Stepwise sequence variation of a three-helix minibinder against an archaeal nucleic acid-binding protein

The target was a nucleic acid-binding protein from Archaea; the sequence used may be one domain of it: MVVLDTSIVIDRVKRKDEIKENITGITFVEYPAIIRYKKFHGNVLFPTFEDFLLAHKIQERLLKIGKPKAFADLLIASICISNNEELITKDKDFLDIARVSNLRVKVIDV
The binder was a 65-residue minibinder, an N-terminal loop followed by three helices, with the starting sequence: QSLIFSREQALALVEAMLREGRIDVDYGERIRAAESPEERARLKAERSLEFAERAKEYLKEEANQ

Structure prediction before any mutation:
Amino acid sequence: MVVLDTSIVIDRVKRKDEIKENITGITFVEYPAIIRYKKFHGNVLFPTFEDFLLAHKIQERLLKIGKPKAFADLLIASICISNNEELITKDKDFLDIARVSNLRVKVIDV
Amino acid sequence: QSLIFSREQALALVEAMLREGRIDVDYGERIRAAESPEERARLKAERSLEFAERAKEYLKEEANQ
Repeated sequence: MVVLDTSIVIDRVKRKDEIKENITGITFVEYPAIIRYKKFHGNVLFPTFEDFLLAHKIQERLLKIGKPKAFADLLIASICISNNEELITKDKDFLDIARVSNLRVKVIDV
Repeated sequence: QSLIFSREQALALVEAMLREGRIDVDYGERIRAAESPEERARLKAERSLEFAERAKEYLKEEANQ
């Protein structure tokens, strides 16, 4: 029911913690070592064509308020929305995305 | 629709793409080497979509076995 952003995944691996949460295809390519981490028990959520279309729609909404975001972040958000998963991240940019979408996000500080 | 992969399935996907010559063993290297945040963001999205395309084929192949 929860997706971890890359920086949080890296921190959990450094601590040798079990990871039961999911990751996106974005983390999968950014941090290839995750797939060989035997304590990773979650799933990898790859983007679909529908996720790409939703990301495009979210960017249209953000442009109307002058706050466009990097497409990779829009794709992460779209994956979480389409899979009904909460995103855990350190990146406050996702708060703006959540204002114009159904993204559920928890931003944590270091 | 949903492209949900376990760790074992994702590993099998990587190994298939390596055998097929679609990726190098350091498939994340360009992302780490990106010179700007904009290039890094673009590469993350592109690479993720490339894997997603092969992931669709993988699920079709599993269903046919």

The site on the target was largely hydrophobic. Helical residues F28, V29, P32 and I35 formed one part of it, strand residues N43 to L45 led into a loop at F46, P47 and T48, and F52, F71, A72 and L75 completed the surface. E30 supplied a negative charge. In the starting design, the binder's loop residues L3 and F5 made backbone-backbone hydrogen bonds with target F46 and V44, helix 1 lay against F28, I35 and F46, helix 2 met V29 and P32, and helix 3 covered the area from E30 to P47 and L75. Structures and binding outcomes alike are computed estimates, and only experiments could confirm them. Each variant was built on the working design, meaning the best-ranked sequence at that point, and was compared with it.

The first variant, L11M/L13Y, altered two leucines of helix 1. L11 had packed against target I35, and L13 against target F46. The variant was classified, by prediction, as strongly affinity-reducing, and the working design was retained. The model gave no reliable placement of the variant, so its contacts could not be read. The added size and polar hydroxyl of Y13 may have suited the greasy surface at F46 poorly, but the pair was not separated.

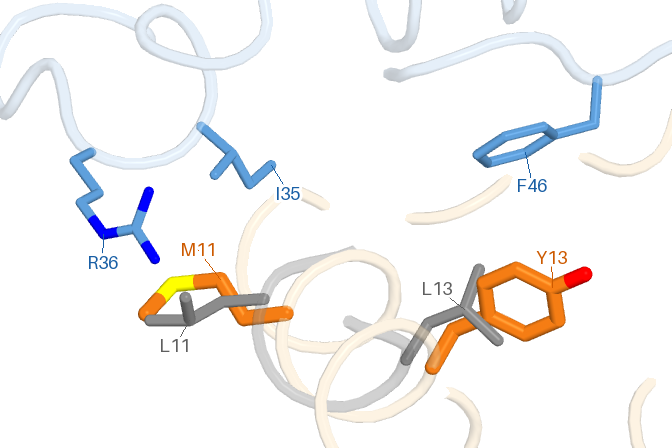
Close-up of L11M/L13Y, with the old side chains in gray, the new ones in orange and target residues I35, R36 and F46 in blue. Here and below, any dashes link polar atoms that lie close in one sampled model; the description keeps to bonds found in a majority of the models.

The next variant, L13Y/K44E, paired the same helix 1 mutation with a charge reversal in helix 3. K44 had formed a salt bridge with target E30 and also packed against I26 and A72. Applied to this binder, L13Y/K44E was predicted to be strongly detrimental to binding the target, and it was set aside. No dependable pose was obtained. Replacing a positive charge with a negative one opposite E30 would be expected to cost attraction, although L13Y may have contributed.

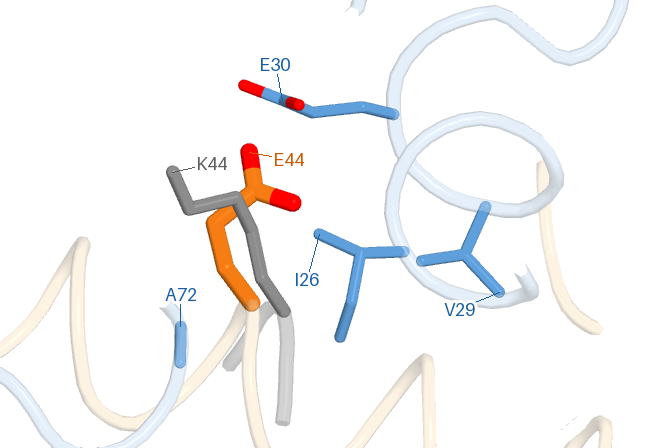
Close-up of K44E, with the variant laid onto the earlier design's pose and target residues I26, V29, E30 and A72 shown.

Y27F/K44E tested the charge reversal with a different partner. Y27, in helix 2, had packed against target P32. Under this variant, interaction with the target was predicted to be strongly disfavoured, and the working design stood. Here the pose was readable: F27 kept P32 and added V29, while E44 sat close to the like-charged E30 and lost I26 and A72. Charge repulsion is the likeliest reason, since the contacts of F27 were preserved.

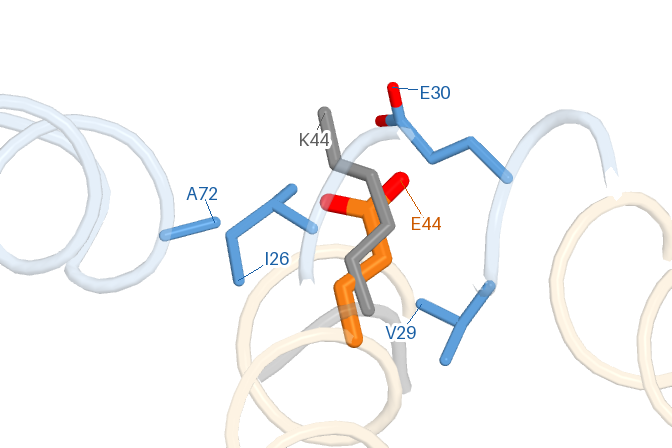
Close-up of K44E in the Y27F/K44E variant, with target residues I26, V29, E30 and A72.

R32K/F51L combined a conservative change in helix 2 with a loss of aromaticity in helix 3. R32 had only grazed target P32, whereas F51 had packed against F28, V29 and F46. The predicted classification was strongly affinity-reducing, and neither mutation was kept. The pose was too uncertain to interpret. Loss of the aromatic ring at the better-connected position is a plausible cause, but not an isolated one.

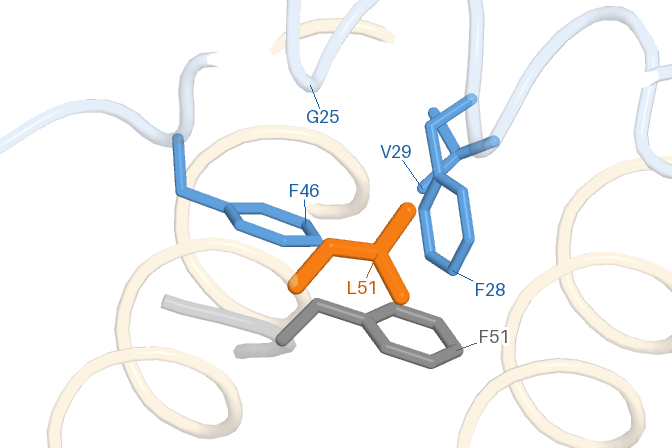
Close-up of F51L, with the variant laid onto the earlier design's pose and target residues G25, F28, V29 and F46 shown.

S48A/L49F changed neighbouring residues of helix 3. S48 had touched target I26 and P47, and L49 had packed against P47 and L75. Applied to this binder, the pair was predicted to be beneficial for binding the target, and S48A/L49F became the working design. A48 retained P47 but not I26; F49 kept both earlier partners and gained target F52. The larger aromatic side chain probably covered more of this hydrophobic patch, though the share due to S48A is unknown.

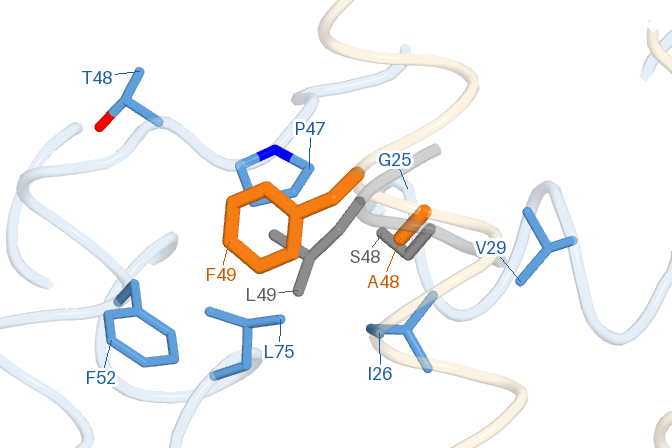
Close-up of S48A/L49F, with target residues G25, I26, V29, P47, T48, F52 and L75.

L3V/A48N shortened a loop residue and placed a polar amide on helix 3. L3 had packed against target F46 and T48 in addition to its backbone hydrogen bond with F46, and A48 had rested on P47. Under L3V/A48N, interaction with the target was predicted to be strongly disfavoured, leaving the working design as it was. No trustworthy pose emerged. A smaller V3 and a polar N48 could each have weakened hydrophobic packing.

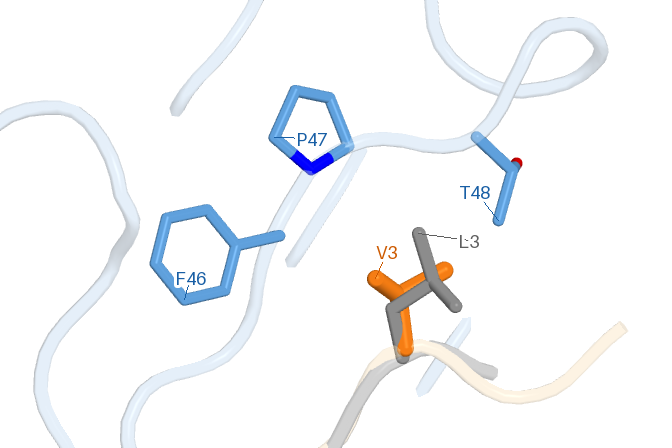
Close-up of L3V, with target residues F46, P47 and T48.

L11A/A45T trimmed helix 1 and enlarged a helix 3 residue. L11 had packed against target I35, while A45 had made only marginal contact with I26, F71 and L75. The variant was classified as affinity-enhancing by prediction, and both mutations were carried forward. A11 now merely skimmed I35, but T45 packed against F71. The extra size of T45 may have outweighed the contact given up at position 11.

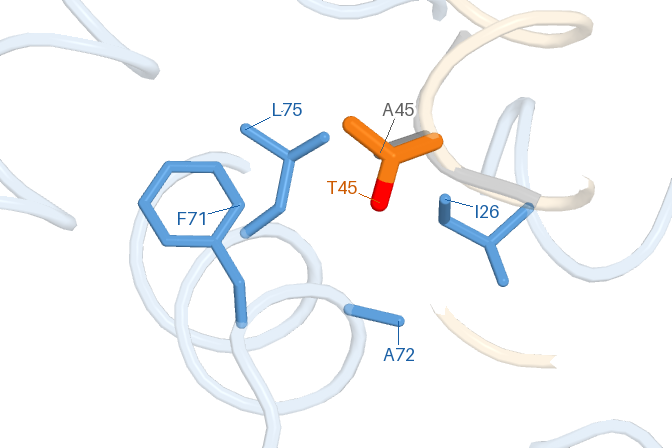
Close-up of A45T, with target residues I26, F71, A72 and L75.

L3F/F51L introduced an aromatic residue in the loop and again removed one from helix 3. L3 had its backbone hydrogen bond with target F46 and packing on F46 and T48; F51 had covered F28, V29 and F46. Applied to this binder, L3F/F51L was predicted to be strongly detrimental to binding the target, and it was not adopted. Both new residues kept the listed contacts of the old ones, and binder S2 even gained L45 and a hydrogen bond to the backbone of F46. The contacts therefore do not explain the result.

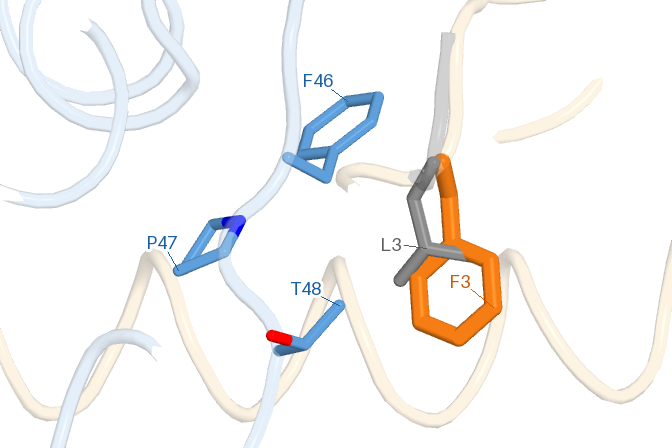
Close-up of L3F, with target residues F46, P47 and T48.

F5L/S6L altered adjacent loop residues. F5 had formed a backbone-backbone hydrogen bond with target V44 and packed against F46, while S6 had made only slight contact with N43. Under F5L/S6L, interaction with the target was predicted to be strongly disfavoured, and the loop was left unaltered. The variant had no confident placement. The loss of an aromatic ring at position 5 and a greasy residue beside polar N43 are both possible causes.

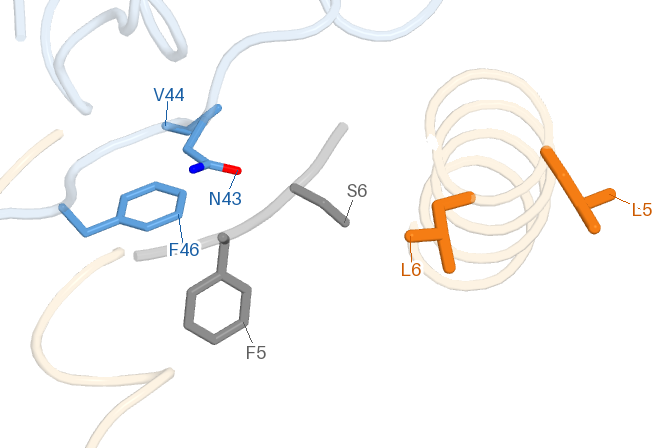
Close-up of F5L/S6L, with the variant laid onto the earlier design's pose and target residues N43, V44 and F46 shown.

V14F/A48G enlarged a helix 1 residue and removed the last side-chain carbon at position 48. V14 had packed against target F28 and I35, and A48 against P47. The predicted classification was strongly affinity-reducing, so the working design persisted. F14 retained its partners and added P32, whereas G48 made only fleeting contact with I26, V29 and P47. The lost packing at position 48 may have mattered, but the bulk of F14 cannot be excluded.

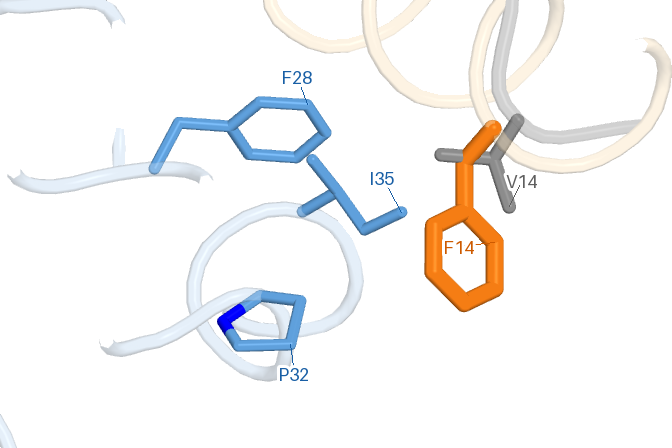
Close-up of V14F, with target residues F28, P32 and I35.

R32Y/F49W replaced a charged residue of helix 2 and the binder's own F49. R32 had by then a side-chain hydrogen bond to the backbone of target E30, and binder F49 had packed against P47, F52 and L75. Applied to this binder, the variant was predicted to be detrimental to binding the target, and neither mutation was retained. Y32 held no steady contact, and W49 shifted to target T48 and F49. The larger indole may have fitted the original patch less well, with loss of the R32 hydrogen bond a second candidate.

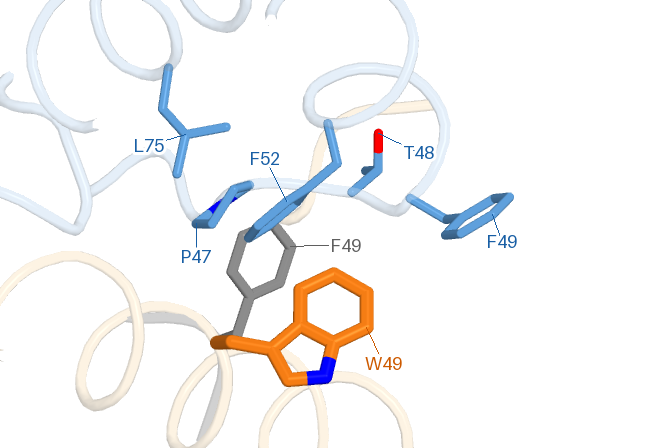
Close-up of F49W, with target residues P47, T48, F49, F52 and L75.

A41S/R47T modified two further helix 3 positions. A41 had lightly approached target A70 and A72, and R47 had packed against V29. Under A41S/R47T, interaction with the target was predicted to be favoured, and this variant became the working design. The side chain of S41 hydrogen-bonded to the backbone of F71 and A72, T47 kept V29, and binder F49 gained T48. The new polar contacts offer a likely reason, although R47T was not tested alone.

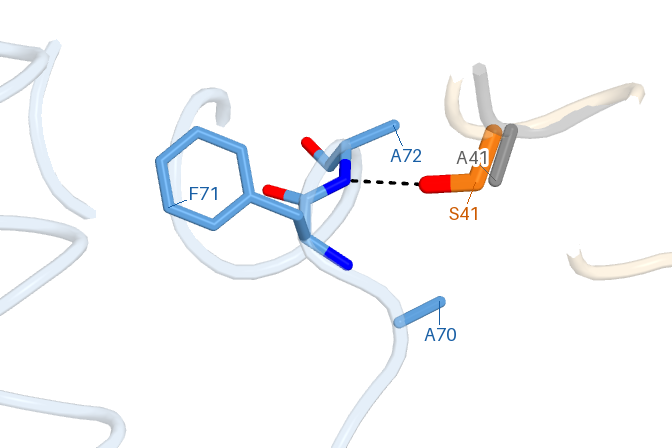
Close-up of A41S, with target residues A70, F71 and A72.

Y27W/R54L enlarged an aromatic residue and removed a charge. Y27 had packed against target V29 and P32; R54 had no steady contact. The variant was classified as affinity-reducing by prediction and was not taken up. W27 kept both partners and hydrogen-bonded to the backbone of V29, S2 gained a hydrogen bond to N83, and L54 remained without contact. However, L3 lost T48, A10 lost F28 and L13 lost F46, so the larger W27 may have disturbed packing elsewhere.

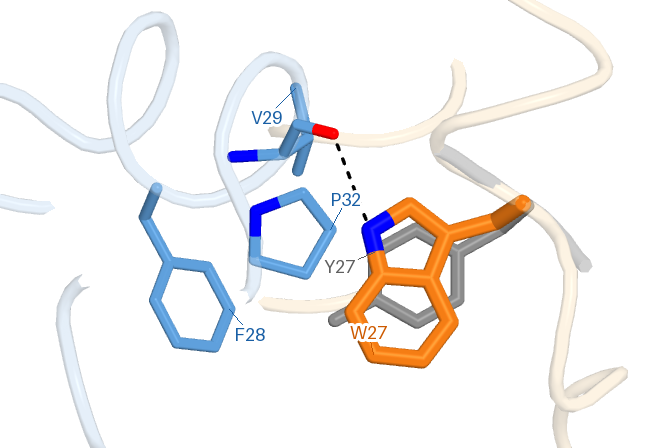
Close-up of Y27W, with target residues F28, V29 and P32.

S41K/A52I acted on helix 3 alone. S41 had hydrogen-bonded to the backbone of target F71 and A72, and A52 had packed against P47. Applied to this binder, S41K/A52I was predicted to be strongly detrimental to binding the target, and S41 and A52 were kept. K41 had no steady contact, while I52 added F52 to P47. Y27 and I31 both lost V29, and K44 lost I26. Loss of the S41 hydrogen bonds probably contributed.

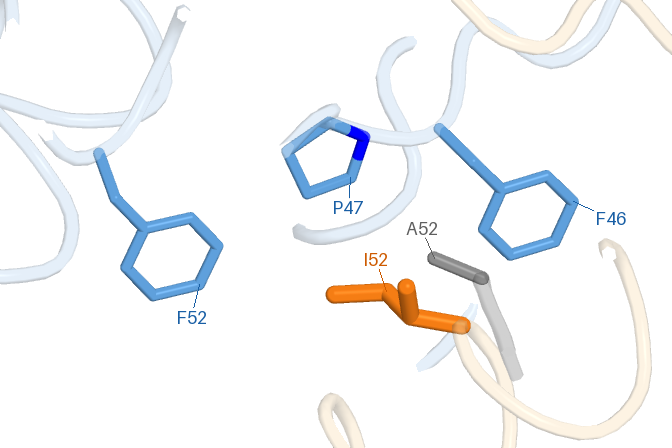
Close-up of A52I, with target residues F46, P47 and F52.

R7Q/A52K changed the start of helix 1 and the later part of helix 3. The side chain of R7 had hydrogen-bonded to the backbone of target I35 and packed against I35 and F40; A52 had rested on P47. Under R7Q/A52K, interaction with the target was predicted to be disfavoured, and the working design was unchanged. Q7 kept its partners and added a hydrogen bond to the backbone of Y37, and K52 reached P47, T48 and F52. Only F49's contact with T48 was lost, so the contacts give no clear explanation.

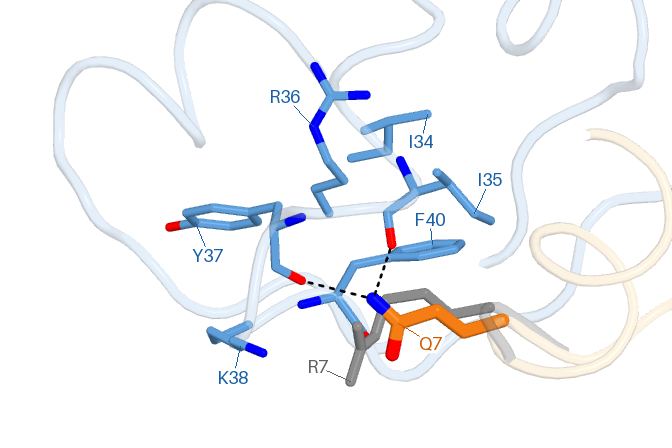
Close-up of R7Q, with target residues I34, I35, R36, Y37, K38 and F40.

R7Y/A48M placed larger, uncharged side chains at two positions. R7 had the same I35 and F40 contacts as before, and A48 touched P47. The predicted classification was affinity-reducing, and both original residues were retained. Y7 exchanged I35 for F40 and H41, with a backbone-backbone hydrogen bond to G42. M48 spread over G25, I26, V29, P47 and L75, yet V14 lost I35, T45 lost F71 and F49 lost T48. The bulk of M48 may have displaced its neighbours.

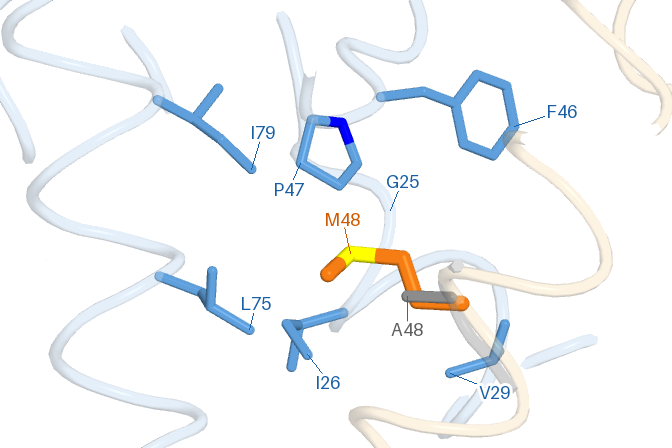
Close-up of A48M, with target residues G25, I26, V29, F46, P47, L75 and I79.

The best design overall was therefore the A41S/R47T variant, which also carried S48A/L49F and L11A/A45T. It was predicted to bind far better than the starting design, with a confidently modelled interface. Its sequence was: QSLIFSREQAAALVEAMLREGRIDVDYGERIRAAESPEERSRLKTETAFEFAERAKEYLKEEANQ

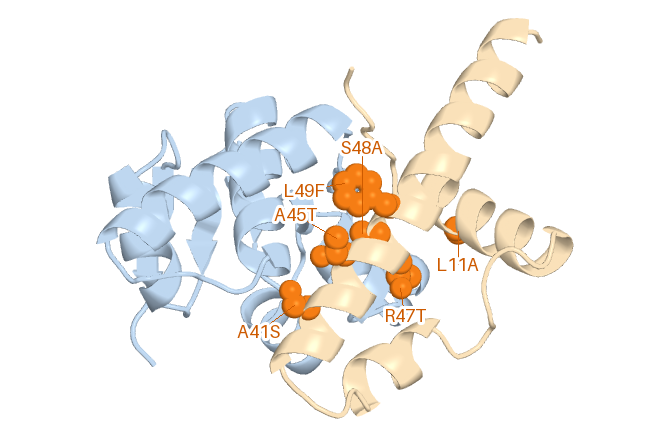
The whole final complex, with the target in pale blue, the binder in pale orange and the side chains that differ from the start as orange spheres.

Taken together, the predictions favour a binder that covers the hydrophobic surface closely and places a few polar groups precisely. In the loop, L3 and F5 combined backbone hydrogen bonds with packing on target F46, and every variant that changed them fared worse, always alongside another mutation. On helix 3, position 44 calls for a positive charge facing E30; K44E was strongly unfavourable with two different partners. F51 should probably stay aromatic, since F51L also failed in two combinations. Position 49 favoured phenylalanine over leucine, while tryptophan appeared too large. Position 48 favoured small alanine: asparagine, glycine and methionine all accompanied poorer predictions. Position 41 suits a small hydroxyl residue able to reach the backbone of F71 and A72, and position 45 a modest side chain such as threonine against F71. Threonine was accepted at position 47, beside V29. On helices 1 and 2, R7 and Y27 were best left alone, and position 11 tolerated alanine. Negative charge near E30 and oversized side chains in already filled regions are the main features to avoid. Added contacts alone were a poor guide, because several variants gained them and still ranked lower. Most mutations were tested in pairs, so these single-position preferences remain provisional.